The target was the DNA polymerase III subunits gamma and tau from Roseivivax marinus, in a sequence that may cover only one domain.

Target sequence: MEFSVKEDVEGTQNEVFDALGDLEAIERAAMRRGVEISRTDPPGGPGEGSTWAVRFRYRGRMRDAEITLTEYAPPQRMACLAHSGGLDVRTVLDVVALSRTRTRIAADTVLMPRTLSARLLVQSLKLARSSITKRMKARSTEFARDLETRIRRAG

Starting binder, 93 residues: DEDEEEDEEELVERLKALLKEFIRLVSEIKEADAEGDSDGLNFLMSLLQKNFKKIMDVAKKLGGEKFVEILENFGLTEDQKELFITVYELKYQ

In silico complex, binder last:
């Protein structure tokens, strides 16, 4: 099961990539939502191989996930892989220069069930595919506008 | 319109029958998976998709409050109840 969103933003490719890769900002946003999150970096520091342990509450039950930054290729691409409850989720962010001052963020997400229970979940989510896509687009649009604001303030 | 003529009691009974079928399909899926029957598993998954859709259609007509009430009393696992409620909210909220 796959999802794709695209957002065009004001900013150079480098500015947009750097804003997307602000790992501490991402962690702070998660903590504001009550998510327990910690990062372990590889010997060379933050980047490819960085891993987050994530714990959050969903419908009264504690859930956990492990997220790894599997690709970090500035200024064009990042990828991560999340593991939770027999479900793997891969997200690829492509950062594409449209012009010197405009950039496209393309996010492609794939749900990869590894257990029978995760297969049942993914099969059931297909019934809500259009609603999930609409929610994802609404959030990506909000994120893109906030990202443009951060870039303008820095520039 | 046939949907307007169906009363709540008929919808509840239809939902219960569909939930019984869901439990049966999950059991058969587990058996097919354990036996390595890939073709059987894929066929059963397609039947489960159709069954789940029918459940959502009936749940929409019943409304979320009545749907949750029936789920709580039907002998589903907590994960199964959570699955149905999550999909209902994503689809209809």
């Amino acid at each position: 099961m796959e999802f794709s969103v695209k957002e065009d933003v004001e900013g150079t490719q480098n500015e947009v990539f750097d804003a997307l890769g602000d790992l501490e900002a991402i962690e702070r946003a998660a903590m504001r939502r009550g998510v327990e999150i910690s990062r372990t970096d590889p010997p060379g520091g933050p980047g490819e191989g960085s891993t987050w342990a994530v714990r959050f509450r969903y419908r009264g039950r504690m859930r956990d996930a492990e997220i790894t930054l599997t690709e970090y290729a500035p200024p064009q691409r990042m990828a991560c892989l999340a593991h939770s409850g027999g479900l793997d989720v891969r997200t690829v962010l492509d950062v594409v220069a449209l012009s010197r001052t405009r950039t496209r963020i393309a996010a492609d997400t794939v749900l990869m069930p590894r257990t029978l229970s995760a297969r049942l979940l993914v099969q059931s989510l297909k019934l809500a595919r259009s609603s999930i896509t609409k929610r994802m687009k609404a959030r990506s649009t909000e994120f893109a506008r906030d990202l443009e604001t951060r870039i303008r303030r820095a520039g | 319109d046939e949907d307007e003529e169906e009363d709540e009691e008929e919808l509840v009974e239809r939902l219960k029958a569909l939930l019984k079928e869901f439990i049966r399909l999950v059991s058969e899926i587990k058996e097919a998976d354990a036996e390595g029957d890939s073709d059987g598993l894929n066929f059963l998954m397609s039947l489960l998709q159709k069954n789940f859709k029918k459940i959502m259609d009936v749940a929409k007509k019943l409304g979320g409050e009545k749907f949750v009430e029936i789920l709580e009393n039907f002998g589903l696992t907590e994960d199964q109840k959570e699955l149905f409620i999550t999909v209902y909210e994503l689809k209809y909220q």

Structures and changes in binding alike were judged by a structure prediction model, and nothing was measured in the laboratory.

The first step combined three mutations in the starting design, Q49→Y on helix 2 with L83→S and L90→A on helix 4. The modelled interaction became much weaker, and the template stayed as it was. Y49 reached the target's K126 and L127 as well as Q123, which Q49 had already touched. On helix 4, however, S83 kept only marginal contact with the target's L121 and S124, where L83 had been well packed, and A90 lost the contacts of L90 with I132 and R135. The loss of two greasy side chains probably outweighed the gain at position 49, though the three effects cannot be separated.

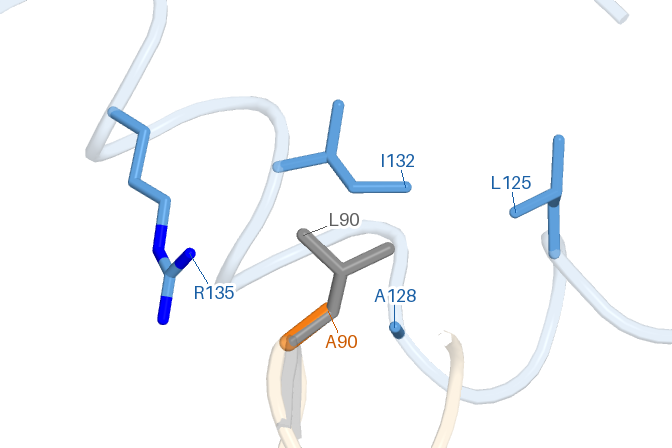
L90→A in close-up, with the old side chain in gray, the new one in orange and the target's L125, A128, I132 and R135 in blue. Here and below, any dashes link polar atoms that lie close in one sampled model; only those that persist from model to model count as bonds in the text.

The second step made a single mutation, L90→M, again on helix 4. It left the modelled interaction weaker, so L90 was kept. M90 still touched the target's I132 and added L125, but it no longer packed against R135. The binder's backbone at this position held its hydrogen bond to S131 and gained one to R135. With so many contacts kept or added, the list does not explain the loss; it suggests only that M was a poorer fit than L here.

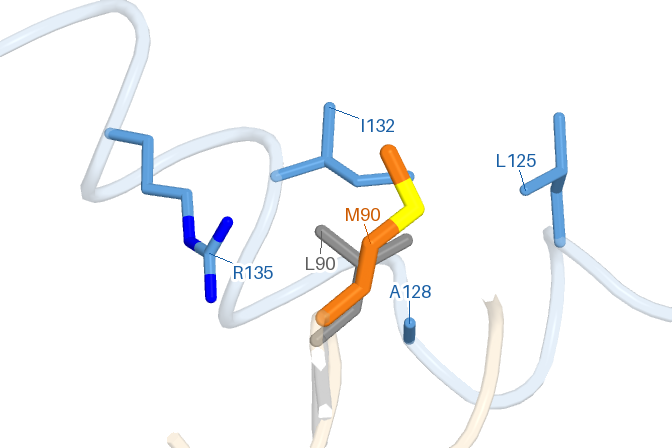
L90→M with the target's L125, A128, I132 and R135.

In the third step, M45→F was introduced in helix 2. The modelled interaction got stronger, and F45 became part of the template. M45 had lain against the target's R119 and L120; F45 touched both and reached L116 too. Nearby, the binder's F22 came into contact with L120, L41 with L116, and N42 formed a hydrogen bond to R119. A larger, aromatic side chain probably suited this mostly nonpolar patch by covering more of it.

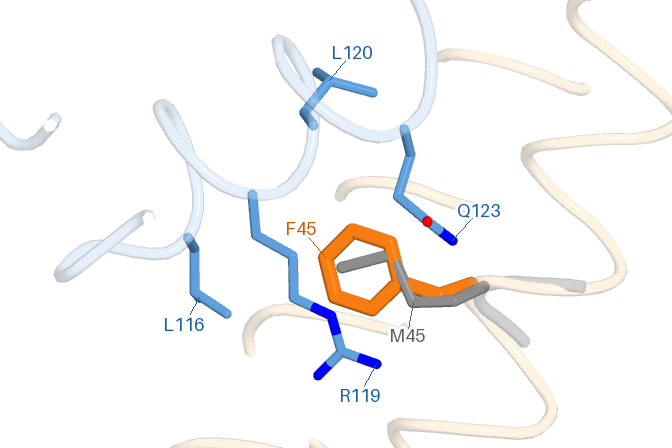
M45→F with the target's L116, R119, L120 and Q123.

The fourth step cut a side chain back with F52→A, also on helix 2. The modelled interaction was practically unchanged, and the template kept F52. This was despite a visible loss: F52 had packed against the target's S124 and L127, whereas A52 only grazed L127. Contacts from the binder's F22 and L83 to L120, and from L41 to L116, disappeared as well. The contacts alone would have suggested a cost, so the bulk of F52 may contribute less than it appears to.

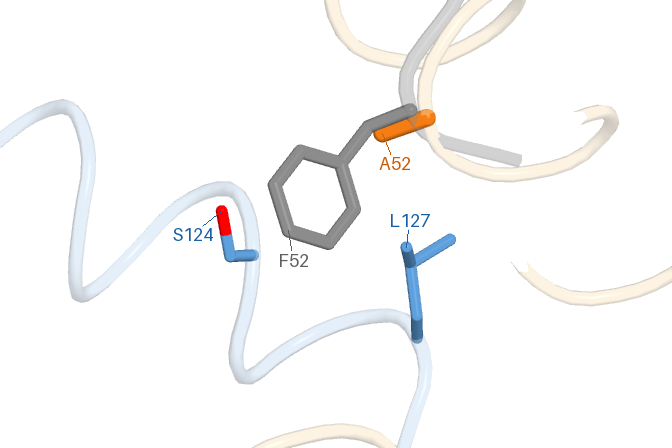
F52→A with the target's S124 and L127.

M56→K, the fifth step, placed a charge near the end of the same helix. The modelled interaction weakened greatly and the mutation was dropped. M56 had made only slight contact with the target's L127, while the side chain of K56 packed against that residue and hydrogen-bonded to its backbone. Yet the binder's K53 lost its own contact with L127, and F22 and L41 lost theirs with L120 and L116. A likely reason is that a charged group was unwelcome beside the nonpolar L127, whatever new contacts it made.

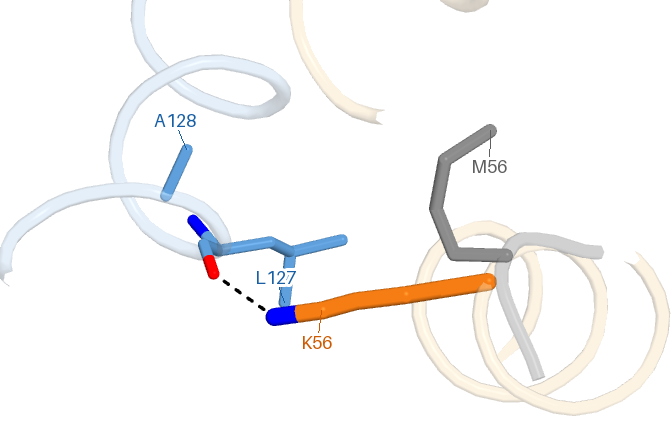
M56→K with the target's L127 and A128.

The sixth step changed three residues of helix 4 together: E78→D + E89→R + L90→A. The result was a much weaker modelled interaction, and none of the three was retained. D78, like E78, was only marginally in contact with the target's R61. E89 had formed a salt bridge with R59, but R89 set a positive charge close to that positive residue. A90 still touched I132 but no longer packed against R135. Repulsion between like charges and the loss of nonpolar bulk are both plausible causes, and this step could not tell them apart.

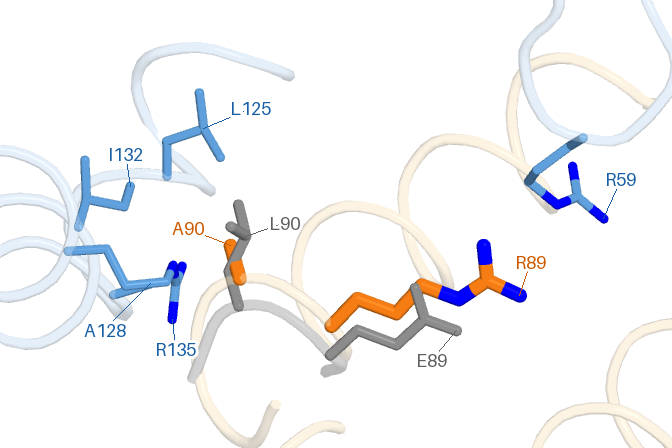
L90→A and E89→R with the target's R59, L125, A128, I132 and R135.

The seventh step tested L18→F on helix 1. The modelled interaction stayed about the same, and L18 remained in the template. Neither side chain had a steady contact with the target, which is probably why the added size and aromatic ring made no difference.

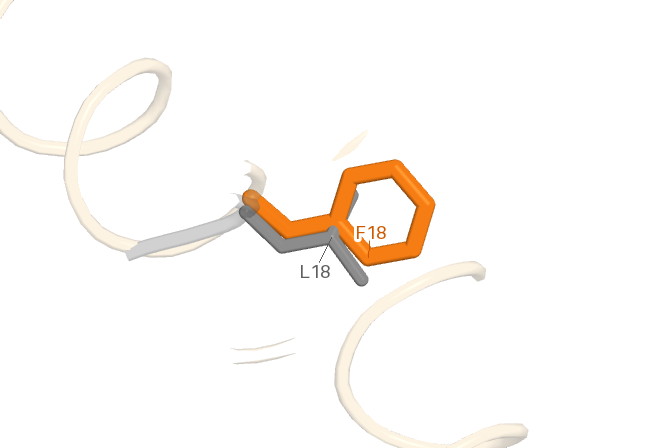
L18→F, with no target residue close enough to be drawn.

In the eighth step, E89→D shortened an acidic side chain on helix 4. Again the modelled interaction hardly moved, and E89 was kept. D89 preserved the salt bridge with the target's R59, although the hydrogen bond from the binder's backbone at this position to R135 was lost. Keeping the negative charge was probably what mattered most.

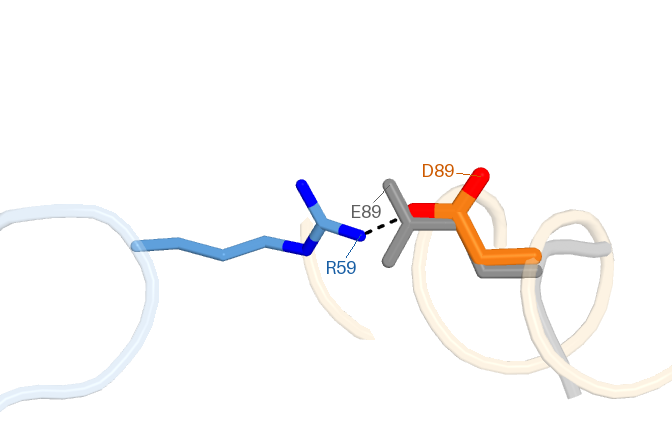
E89→D with the target's R59.

The ninth step, Q93→L, altered the last residue of the binder, in a loop after helix 4. It brought no real change in the modelled interaction and was not adopted. The backbone of Q93 had hydrogen-bonded to the target's R135; L93 merely brushed against that residue. This contact at the chain's end seems to have counted for little.

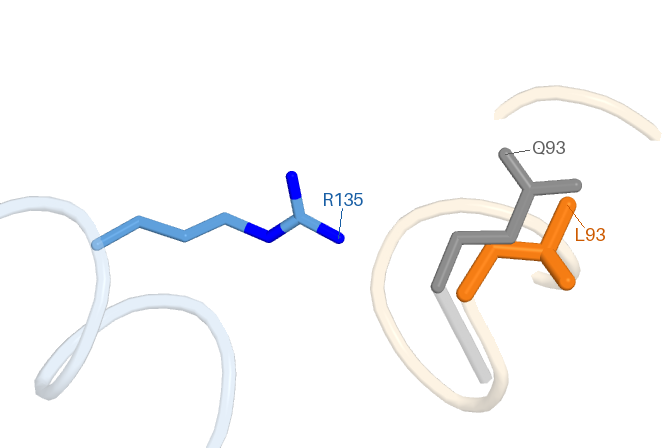
Q93→L with the target's R135.

Three mutations were joined in the tenth step: F45→Q + Q49→Y on helix 2, and Q93→Y at the chain's end. The modelled interaction turned out much weaker, so the template did not change. F45 had covered the target's L116, R119 and L120, but Q45 kept only a marginal contact with R119. Y49 packed against L127, replacing the hydrogen bond from the side chain of Q49 to the backbone of Q123. Y93 kept the backbone hydrogen bond to R135. Putting a polar side chain where F45 had met nonpolar residues is the likeliest cause, though the mutations were not tested apart.

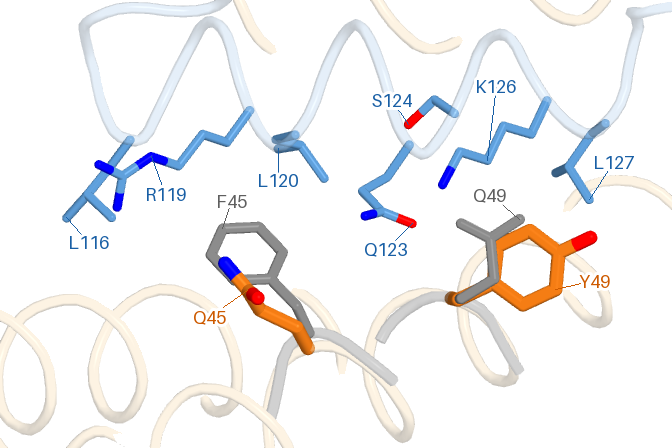
F45→Q and Q49→Y with the target's L116, R119, L120, Q123, S124, K126 and L127.

The eleventh step paired Q49→Y with E89→D + K91→M on helix 4. This time the modelled interaction became stronger, and all three mutations entered the template. Y49 packed against the target's Q123, K126 and L127. D89 lost the salt bridge with R59 but kept its backbone hydrogen bond to R135. K91 had touched L127 and hydrogen-bonded to its backbone; M91 gave up that bond and lay against L127 and A128. The added nonpolar contact around L127 may explain the gain, but no single mutation can be credited: E89→D had been neutral alone, and the other two had not been tried singly.

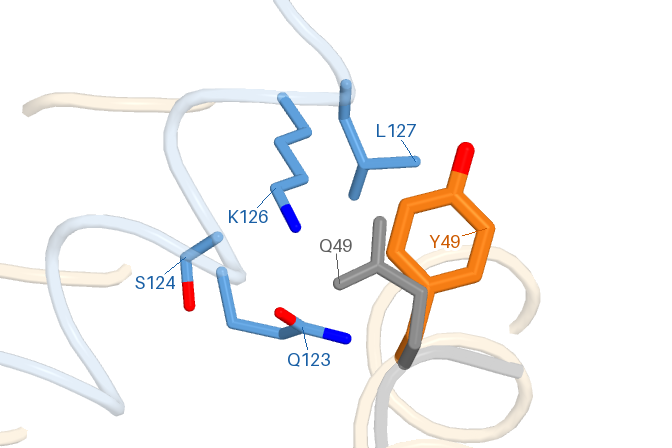
Q49→Y with the target's Q123, S124, K126 and L127.

The twelfth step replaced a lysine on helix 2, K53→M. The modelled interaction weakened greatly, and K53 stayed. Both side chains packed against the target's L127, so the local contact does not account for the drop. The losses appeared on helix 4, where the binder's E82 and T86 let go of Y58 and I85 let go of R59. Why a change at position 53 should disturb them is not clear from the contacts.

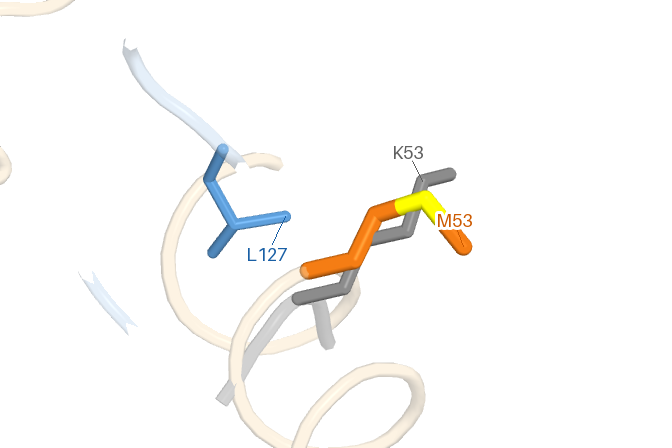
K53→M with the target's L127.

The thirteenth step combined I29→V on helix 1 with E82→K + V87→A on helix 4. It made the modelled interaction much weaker, and the template was left alone. V29 and A87 kept only faint contacts where I29 had packed against the target's L116 and V87 against S124. E82 had formed salt bridges with R61 and R63; K82 lay against the same two arginines with a like charge. The binder also shifted on the target. Charge repulsion probably contributed, but the smaller side chains may have done so too.

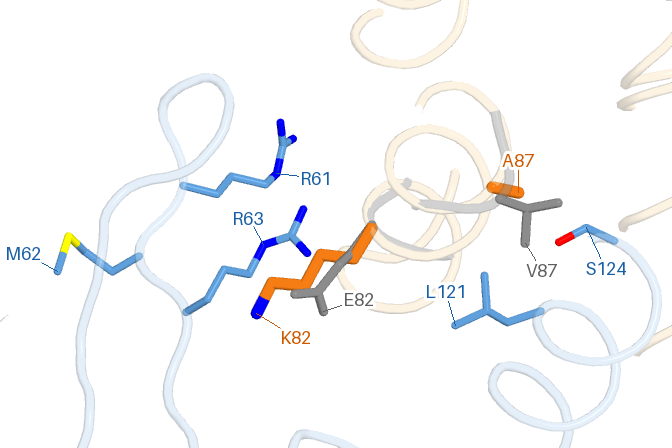
E82→K and V87→A with the target's R61, M62, R63, L121 and S124, the old binder laid onto the new pose.

The fourteenth step returned to F52→A, now in the improved template. As before, the modelled interaction was nearly unchanged, and F52 was retained. A52 again lost the contact with the target's S124 and most of that with L127, while the binder's V87 moved into contact with L127. That may have made up for part of the loss.

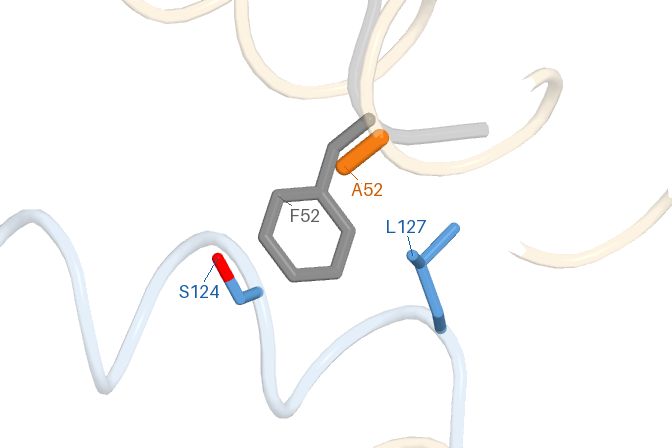
F52→A with the target's S124 and L127.

The fifteenth step joined F22→Y on helix 1, N42→K on helix 2 and E82→D on helix 4. The modelled interaction held level, and the template was not altered. Y22 lost the contact with the target's L120, and K42 lost the hydrogen bond to R119. D82 no longer touched Y58 but kept both salt bridges, with R61 and R63. Retaining that negative charge may have helped to offset the other losses.

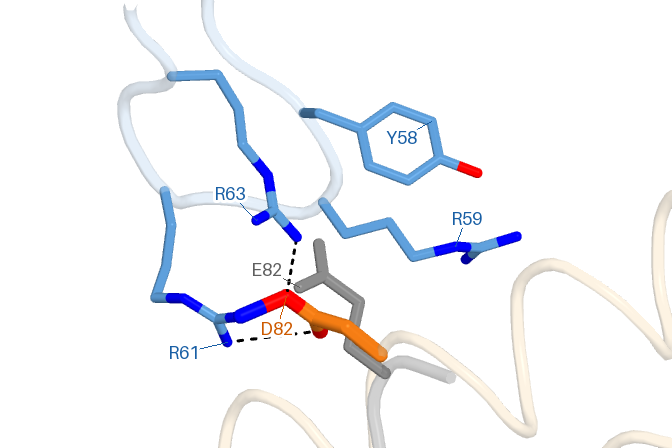
E82→D with the target's Y58, R59, R61 and R63.

In the sixteenth step, position 53 was changed once more, by K53→F. The modelled interaction was much weaker, and K53 was kept. F53 touched the target's S124 as well as L127, but the binder shifted: I29 and D33 came away from L116, and N42 lost its hydrogen bond to R119. The large ring may not have fitted without moving the binder.

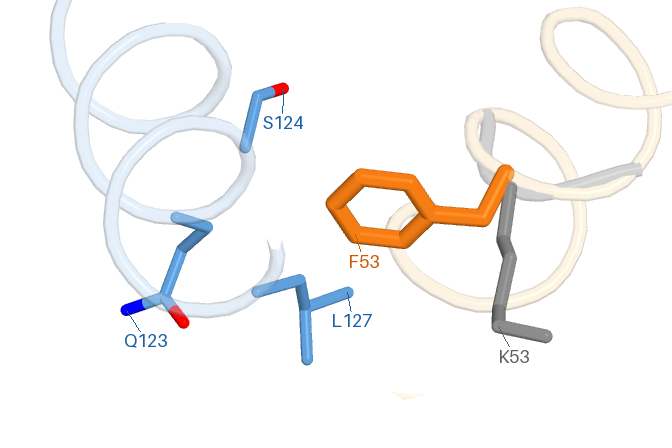
K53→F with the target's Q123, S124 and L127, the old binder laid onto the new pose.

The seventeenth step was L90→Y on helix 4. It, too, left the modelled interaction much weaker, and L90 stayed. L90 had packed against the target's A128, I132 and R135, with a backbone hydrogen bond to S131; Y90 lost all of these and touched S124 instead. The bulkier, more polar side chain probably could not take the place of leucine.

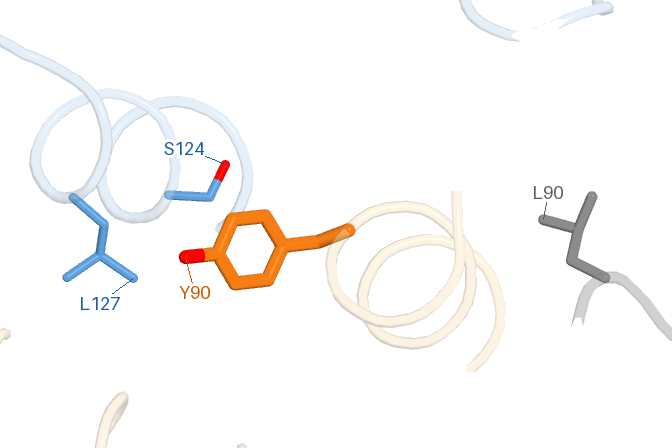
L90→Y with the target's S124 and L127, the old binder laid onto the new pose.

The best design overall was therefore the template from the eleventh step, carrying M45→F, Q49→Y, E89→D and K91→M, with a modelled interaction stronger than that of the starting design.

Best design: DEDEEEDEEELVERLKALLKEFIRLVSEIKEADAEGDSDGLNFLFSLLYKNFKKIMDVAKKLGGEKFVEILENFGLTEDQKELFITVYDLMYQ

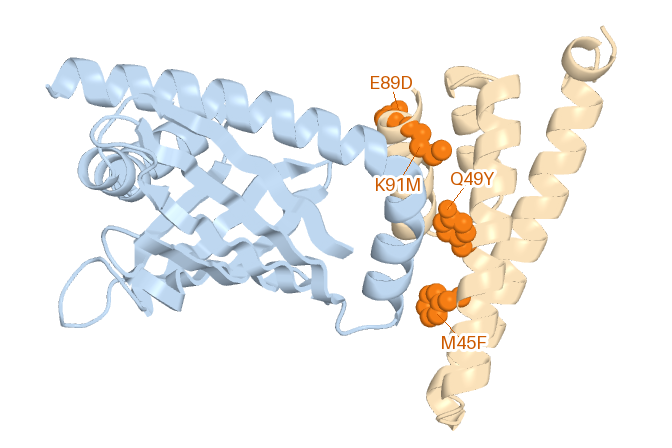
The whole complex, with the target in pale blue, the binder in pale orange and the side chains that differ from the start as orange spheres.

For this target, the predictions favor a nonpolar core on the binder's helices 2 and 4. Position 45 favors a large aromatic side chain against the target's L116, R119 and L120, and a polar one there is best avoided. Position 90 favors leucine: methionine and tyrosine were each worse alone, and alanine appeared only in combinations that failed. Tyrosine at 49 and methionine at 91 belonged to a successful set, but tyrosine at 49 also appeared in two poor ones, so its own value is unproven. Near the target's R59, R61 and R63, positions 82 and 89 favor acidic side chains; aspartate was tolerated at both, while the steps that placed a positive charge there did badly, always alongside other mutations. Lysine is best kept at 53 and avoided at 56. Positions 18, 52 and 93 appear more forgiving, a reminder that a visible contact is not always one the predicted binding depends on.